The target was intracellular protease 1, or possibly just one domain of it. The binder was an antibody Fv, and its site centred on a stretch of the target running from a helix through a loop into a strand.

Target sequence: MKIAFVIYDGITLLDFAGVFDPITRLKTMGFRYDLRWDLCARKDTIRSTEGVTFTASRVDNNLAEYDYVIVPGETG

Starting design: VH: EVQLQESGAELMKPGASVKISCKATGYTSTNSLIEWIKQRPGHSLEWIGEIWTNSGSAYYNEKVKGKVTFTADASSNTAYMQLSSLTSEDSAVYYCARIEYNYVYWGQGTTLTVSS VL: DIELTQSPATLSVTPGDSVSLSCRASQSYGNLLHWYQQKSHESPRLLIKYVNRLESGIPSRFSGSGSGTDFTLSINSVETEDFGVYFCQQNGVYSSTFGGGTKLDIK

Co-folded model of the target and the binder:
Amino acid sequence: MKIAFVIYDGITLLDFAGVFDPITRLKTMGFRYDLRWDLCARKDTIRSTEGVTFTASRVDNNLAEYDYVIVPGETG
Amino acid sequence: EVQLQESGAELMKPGASVKISCKATGYTSTNSLIEWIKQRPGHSLEWIGEIWTNSGSAYYNEKVKGKVTFTADASSNTAYMQLSSLTSEDSAVYYCARIEYNYVYWGQGTTLTVSS
Amino acid sequence: DIELTQSPATLSVTPGDSVSLSCRASQSYGNLLHWYQQKSHESPRLLIKYVNRLESGIPSRFSGSGSGTDFTLSINSVETEDFGVYFCQQNGVYSSTFGGGTKLDIK
Repeated sequence: MKIAFVIYDGITLLDFAGVFDPITRLKTMGFRYDLRWDLCARKDTIRSTEGVTFTASRVDNNLAEYDYVIVPGETG
Repeated sequence: EVQLQESGAELMKPGASVKISCKATGYTSTNSLIEWIKQRPGHSLEWIGEIWTNSGSAYYNEKVKGKVTFTADASSNTAYMQLSSLTSEDSAVYYCARIEYNYVYWGQGTTLTVSS
Repeated sequence: DIELTQSPATLSVTPGDSVSLSCRASQSYGNLLHWYQQKSHESPRLLIKYVNRLESGIPSRFSGSGSGTDFTLSINSVETEDFGVYFCQQNGVYSSTFGGGTKLDIK
């Protein structure tokens, strides 16, 4: 199972962690040994509202490659 | 049960290229993860990288950058690893391993010998 | 990259002995530490996932323990079929690393 976590300038740390932490536990708690993910963005680095810098693992890649695409805080 | 069959042993000359196959049979998911592992005689296992068979999305060990290319044919459930510009350092057994949920399946290994 | 240091490199024992094999990681990546057995001329065989979860079909004399950077594979009462090489593996999101291996030999 391959997941894209979309990150962007103005993301909040809570919105990111609120989806990232529970979902990645599928791997660390042993439910999905085949779980992989990327942090996908429009540029190499993005900045949270709190001033934290994230490094993207993929930039402007084709999101159709993923089983799930998650945009933290999208409709918040 | 998923079974993996790798292509047969290869004897190659330095500078050549070779393509090793890994065919899955049995029940498989639509997007399967295939890992490639190298083992030189008397050495440990070395992770080369992985590919998702449906999308072709691949991740490589930095140590093999420019040496190795992964491809896959989802319709035949076959993954491929191509090694280029062969040297004696490429002489090894090459394994494929398929990961589905929490199950790991190993191929039988392909012995590659590169001799001058 | 994570480095995995296995010790000892070789361990010579008599069947019936109990043994512990060490795997030490250069940094902690949680419980994504797994153990493989490889017998001569065979593919690796997964024994234990996530430090201590025994795979189906693996004898209960095998067990795993550890946390942080220090991990142990234990074999209670070694049998003749257990001789071979044992590898630890740290499985990351974008990469995987194997230790150098511990060879379990008959004394």

HC and LC mark the binder's heavy and light chains, each numbered sequentially and not by an antibody scheme. All structures and effects on binding described here were computed, and none was measured in a laboratory.

## Round 1: LC Y94L

In the starting design, LC Tyr94 in CDR-L3 made a hydrogen bond to target Ser57. With leucine there, the design ranked about the same, and the start remained the current lead. Leucine lacks a hydroxyl and found no lasting contact, which suggested that the bond had contributed little.

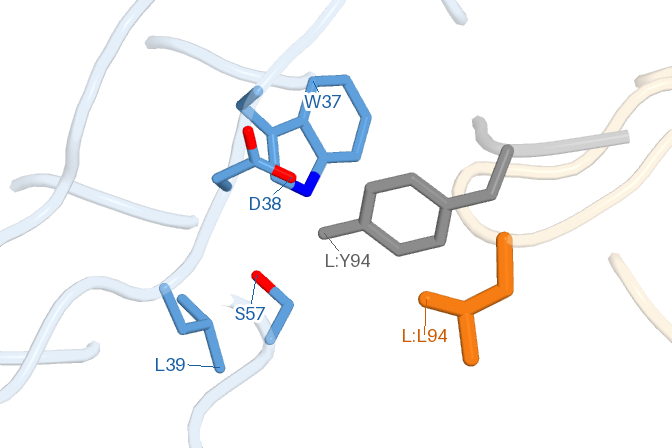
LC Y94L near target Trp37, Asp38 and Ser57, with the old side chain gray, the new one orange and target residues blue. Here and below, any dashes link polar atoms that lie close in one sampled model; some don't hold up in repeat predictions, and the text doesn't count them.

## Round 2: HC Y59G

HC Tyr59 in CDR-H2 hydrogen-bonded to target Lys2 and Asp38 and lay against both, as well as Arg58. Replacing it with glycine left predicted affinity essentially level, and the change was not kept. The position lost its hold on the target, while HC Ser57 settled against target Glu65. Even a well-connected side chain could apparently be dispensable.

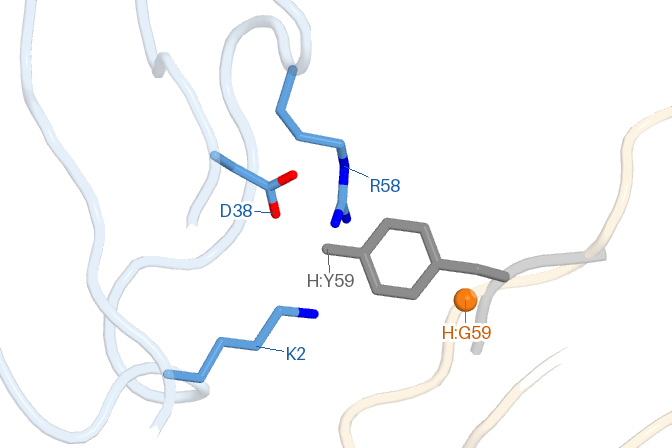
HC Y59G with target Lys2, Asp38 and Arg58.

## Round 3: HC L33I

This change exchanged HC Leu33, a CDR-H1 residue resting on target Arg36, for its isomer. The ranking hardly moved, so leucine stayed. Isoleucine touched target Asp34 as well as Arg36, but the backbone hydrogen bond from HC Tyr101 to target Tyr33 disappeared. Either branched side chain seemed to fit.

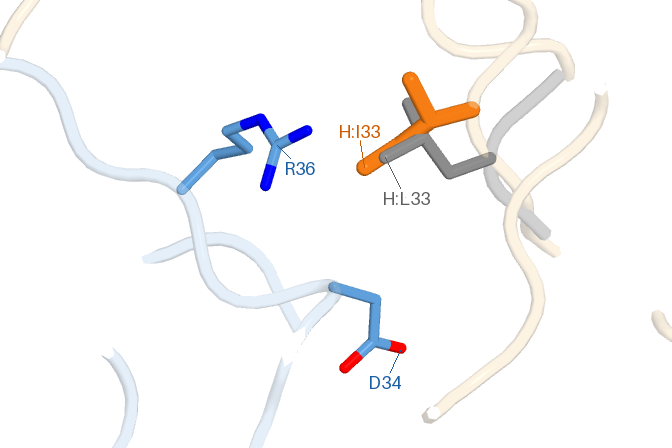
HC L33I beside target Asp34 and Arg36.

## Round 4: LC G92M

LC Gly92 in CDR-L3 only grazed target Lys27. Predicted affinity rose when it became methionine, and this design became the current lead.

The new side chain lay against target Thr28 and Trp37, and neighbouring LC Asn91 gained a backbone hydrogen bond to target Lys27. HC Tyr59 meanwhile gave up some of its contacts. A flexible, nonpolar side chain probably helped by covering threonine and tryptophan surfaces that glycine could not reach.

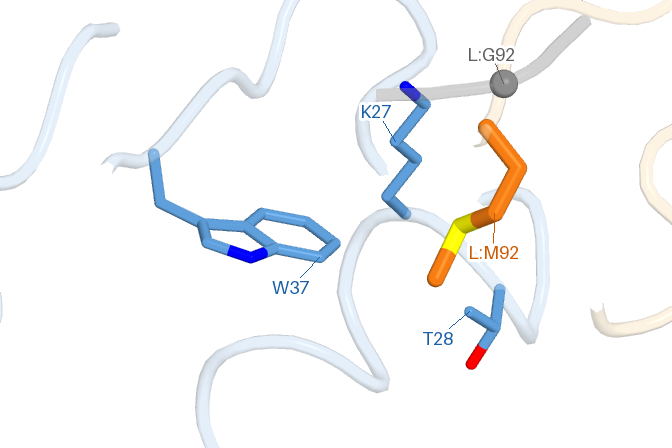
LC G92M with target Lys27, Thr28 and Trp37.

## Round 5: LC Y50I

LC Tyr50 in CDR-L2 hydrogen-bonded to the backbone of target Lys27 and leaned on Gly30 and Tyr33. The isoleucine variant ranked alongside the current lead and was set aside. It preserved the contacts with Gly30 and Tyr33 without the hydrogen bond, although HC Asn102 lost its bonds to the target backbone. Nonpolar bulk appeared sufficient here.

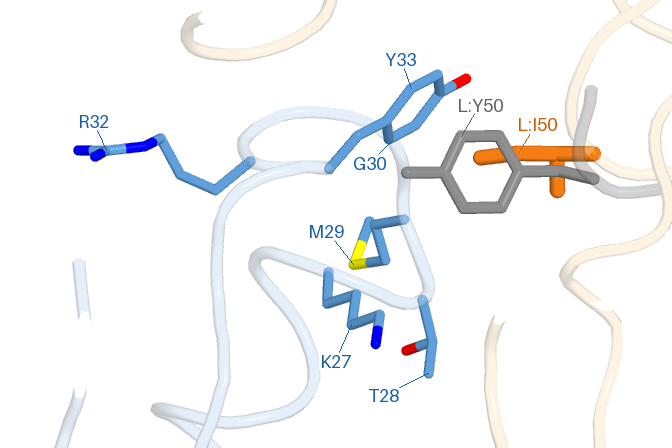
LC Y50I facing target Lys27, Gly30 and Tyr33.

## Round 6: HC Y101D

In CDR-H3, HC Tyr101 rested against target Arg32 and made backbone hydrogen bonds with Tyr33 and Asp34. With aspartate in its place, the design ranked lower and was dropped.

The backbone bonds survived and a salt bridge to target Arg32 formed, but the new carboxylate also sat near target Asp34. That repulsion, together with the loss of the ring, probably outweighed the bridge. A new charge had to suit all of its neighbours.

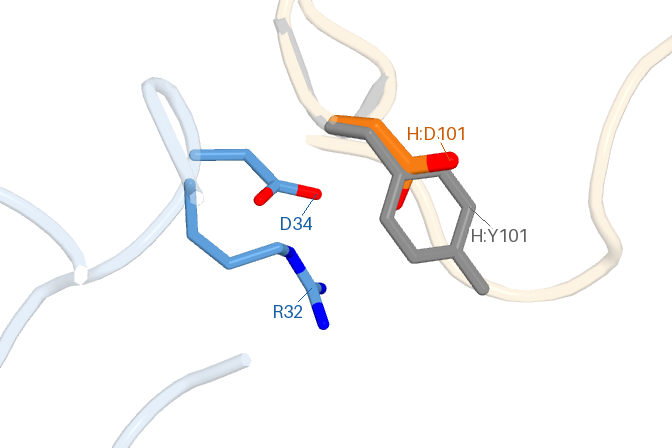
HC Y101D with target Arg32 and Asp34.

## Round 7: HC N31D/L33Y/S57R and LC H34F

HC Asn31 had brushed target Asp67, HC Leu33 had met Arg36, and HC Ser57 had hydrogen-bonded to Lys2 and Glu65. LC His34 had lain against target Tyr33. When all four were changed, predicted affinity fell, and none was kept.

HC Asp31 now sat near target Asp67 and HC Arg57 near target Arg58, each beside a charge of its own sign. HC Tyr33 touched target Asp34, and LC Phe34 retained the contact with target Tyr33. Repulsion was a plausible cause, though no single change could be blamed.

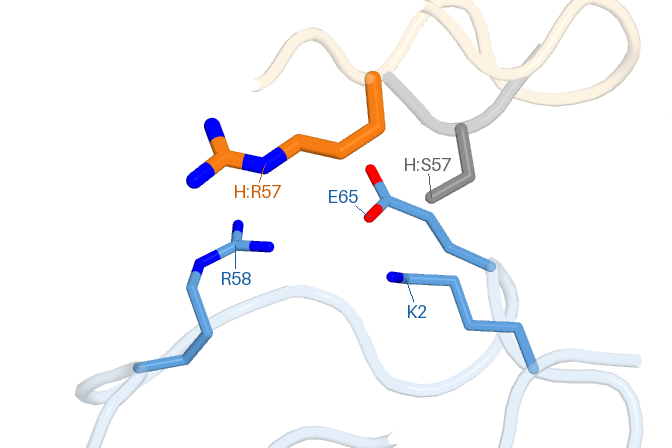
HC S57R with target Lys2, Arg58 and Glu65.

## Round 8: HC N102M

HC Asn102 in CDR-H3 hydrogen-bonded to the backbone of target Gly30, Phe31 and Tyr33. Methionine at this position ranked higher, giving a new current lead.

The polar bonds gave way to side-chain contact with target Phe31 and Tyr33, and LC Leu32 also came against target Tyr33. Methionine sits well beside aromatic rings and costs less to remove from water than an amide, which may explain the gain.

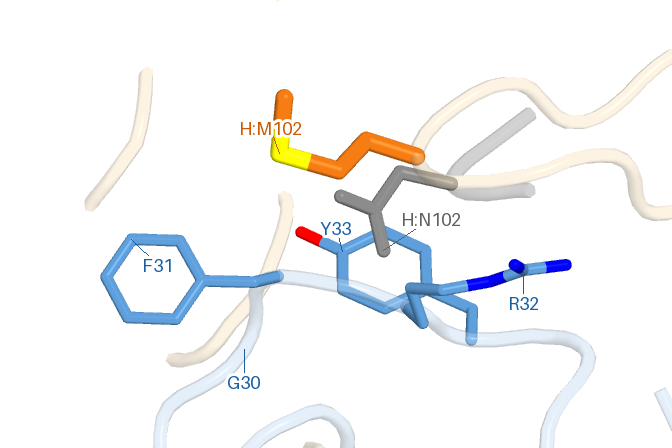
HC N102M beside target Gly30, Phe31 and Tyr33.

## Round 9: HC E50D/Y59D/E100L and LC Y50F

HC Glu50 formed a salt bridge with target Arg36, HC Tyr59 by now had no stable contact, and HC Glu100 just reached target Asp34. LC Tyr50 hydrogen-bonded to the backbone of target Thr28 and covered Thr28 through Gly30. The combined variant ranked far lower and was discarded.

It could not be placed reliably on the target, so there were no new contacts to interpret. Shortening HC Glu50 might have weakened its salt bridge, but that remained a guess.

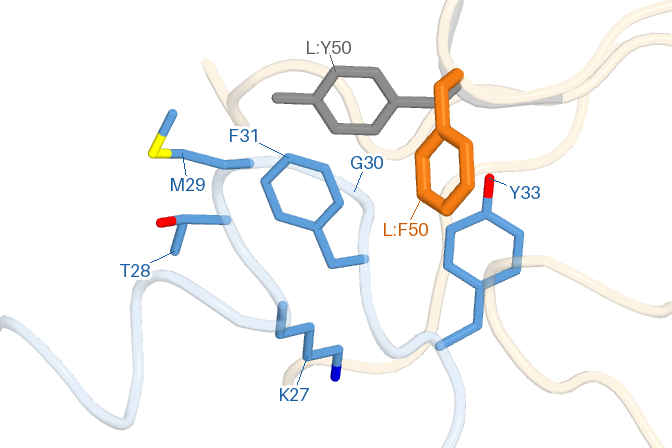
LC Y50F, laid onto the earlier design's pose, with target Thr28, Met29 and Gly30.

## Round 10: LC N31Q

LC Asn31 in CDR-L1 had no persistent contact in the current lead. Lengthening it to glutamine made no real difference to predicted affinity, and asparagine was retained. Glutamine did not engage the target either, so the added length seemed to offer nothing.

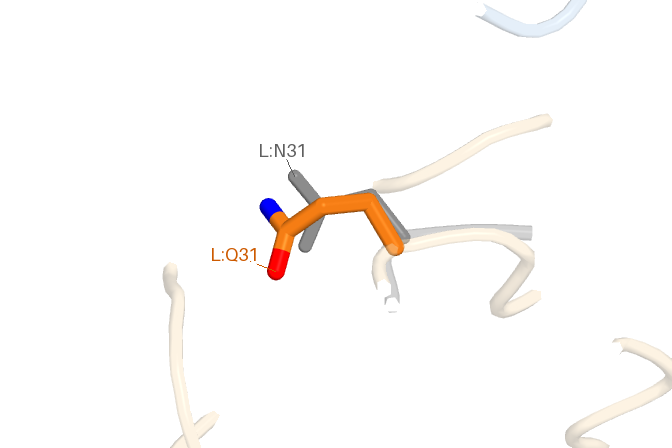
LC N31Q, with no target residue near enough to be drawn.

## Round 11: HC S29L/I99V and LC K49D/Y94L

HC Ser29 made no regular contact, while HC Ile99 touched target Tyr33 and Asp34. The framework residue LC Lys49 lay against target Tyr33, and LC Tyr94 now touched and hydrogen-bonded to target Arg36. Predicted affinity rose with these four changes, and all were carried forward.

HC Leu29 stayed clear of the target, HC Val99 kept the isoleucine's partners, and LC Leu94 rested on target Arg36. Both LC Asp49 and LC Arg53 gained hydrogen bonds to target Tyr33. Better polar partners for that tyrosine could explain the rise, but the credit belonged to the set. Y94L alone had been neutral in the starting design.

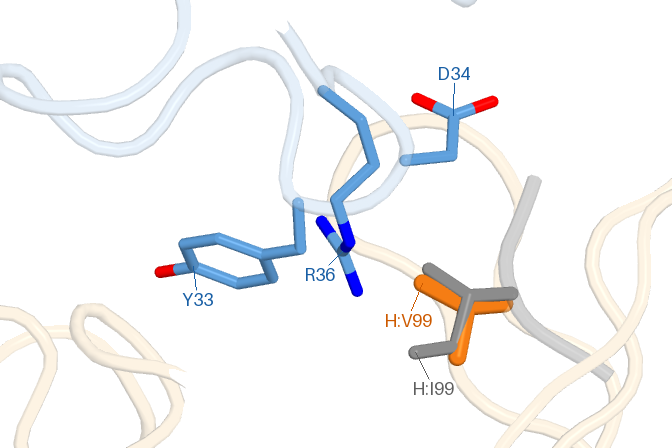
HC I99V with target Tyr33, Asp34 and Arg36.

## Round 12: LC Y50S

LC Tyr50 was still bonded to the backbone of target Thr28 and lay over Met29 and Gly30. The serine variant ranked lower and was not adopted. Serine hydrogen-bonded to target Tyr33 but no longer covered Met29 and Gly30. Since isoleucine had been tolerated in an earlier lead, bulk probably mattered more here than a hydroxyl.

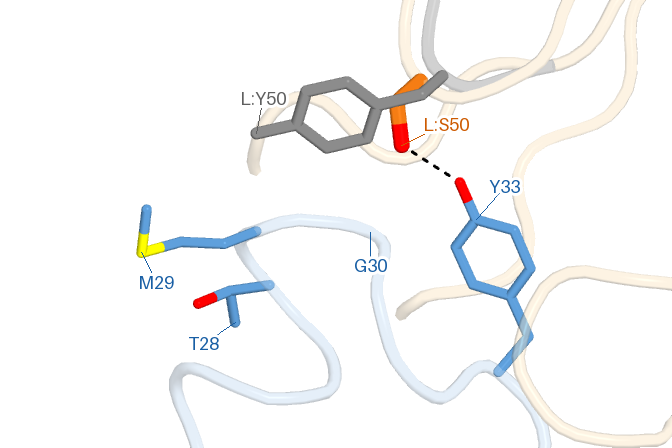
LC Y50S near target Thr28, Met29, Gly30 and Tyr33.

## Round 13: HC L33M

At this stage HC Leu33 sat against target Asp34. Changing it to methionine made predicted affinity fall, so leucine stayed.

Methionine kept that contact, but the salt bridge from HC Glu35 to target Arg36 vanished, and LC Met92 let go of target Lys27. Renewed contacts from HC Tyr59 evidently did not compensate. The longer, unbranched side chain may have disturbed its surroundings more than isoleucine had.

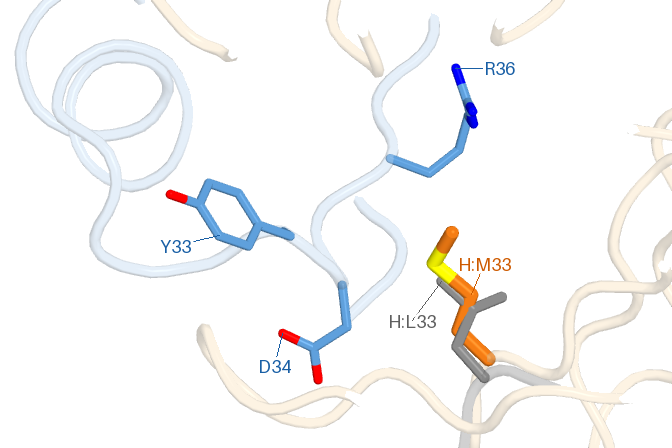
HC L33M with target Tyr33, Asp34 and Arg36.

## Round 14: LC L94E

LC Leu94 lay against target Arg36. With glutamate there, the design ranked below the current lead, which stood. The carboxylate ended up near target Asp38 without bridging to Arg36, and LC Met92 lost its side-chain contacts with target Lys27, Thr28 and Trp37. Repulsion may have shifted CDR-L3, consistent with uncharged tyrosine and leucine both being tolerated.

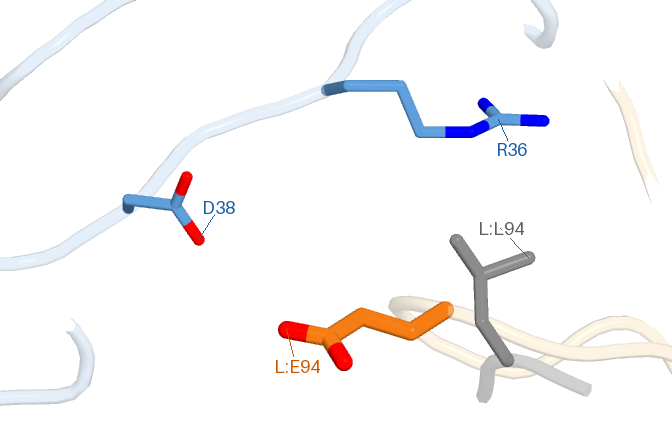
LC L94E with target Arg36 and Asp38.

## Round 15: LC L32Y

LC Leu32 in CDR-L1 nestled among target Lys27, Thr28 and Tyr33. Predicted affinity fell on changing it to tyrosine, and the change was rejected. The ring still met Lys27 and Tyr33 but missed Thr28. It may have fitted the space less well than leucine, though the contacts offered little further explanation.

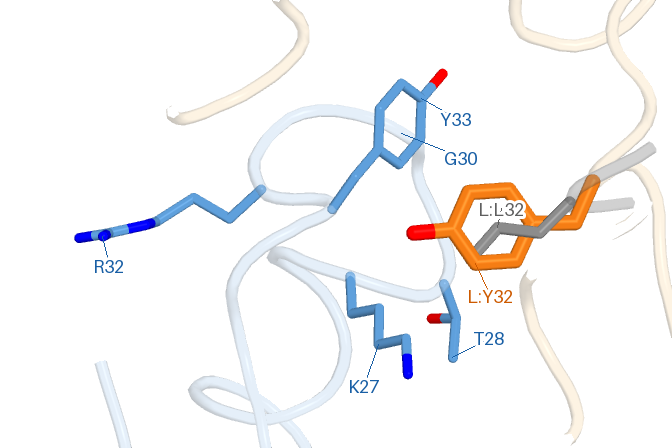
LC L32Y among target Lys27, Thr28 and Tyr33.

## The final design

The best design overall came from round 11 and carried HC S29L/I99V/N102M and LC K49D/G92M/Y94L. It ranked far higher than the start, and its interface was predicted with moderate confidence.

Final design: VH: EVQLQESGAELMKPGASVKISCKATGYTLTNSLIEWIKQRPGHSLEWIGEIWTNSGSAYYNEKVKGKVTFTADASSNTAYMQLSSLTSEDSAVYYCARVEYMYVYWGQGTTLTVSS VL: DIELTQSPATLSVTPGDSVSLSCRASQSYGNLLHWYQQKSHESPRLLIDYVNRLESGIPSRFSGSGSGTDFTLSINSVETEDFGVYFCQQNMVLSSTFGGGTKLDIK

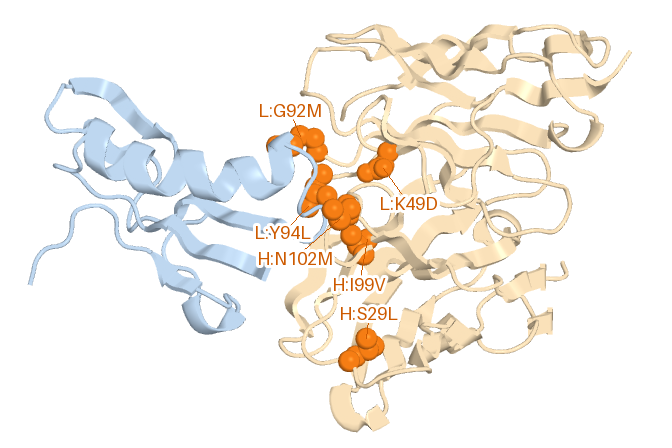
The whole final complex, with the target pale blue, the binder pale orange and side chains that differ from the start as orange spheres.

## What the predictions favored

The clearest predicted gains came from flexible, nonpolar side chains beside the target's aromatic residues: methionine at LC 92 against target Thr28 and Trp37, and at HC 102 against target Phe31 and Tyr33. Target Tyr33 was a hub, also surrounded by HC Val99, LC Leu32 and LC His34 and hydrogen-bonded to LC Asp49 and Arg53. Target Arg36 was held by HC Glu35 and Glu50, while HC Trp52 covered Met1, Lys2, Asp34 and Arg36, although none of these binder residues was changed alone.

Elsewhere the predictions favored a branched aliphatic residue at HC 33, a bulky one at LC 50, leucine over tyrosine at LC 32, tyrosine over aspartate at HC 101, and an uncharged residue at LC 94. HC 59 and LC 31 appeared to matter little. The main thing to avoid was a new charge beside a like one: acids near target Asp34 or Asp38 and, less certainly, an acid near Asp67 or arginine near Arg58.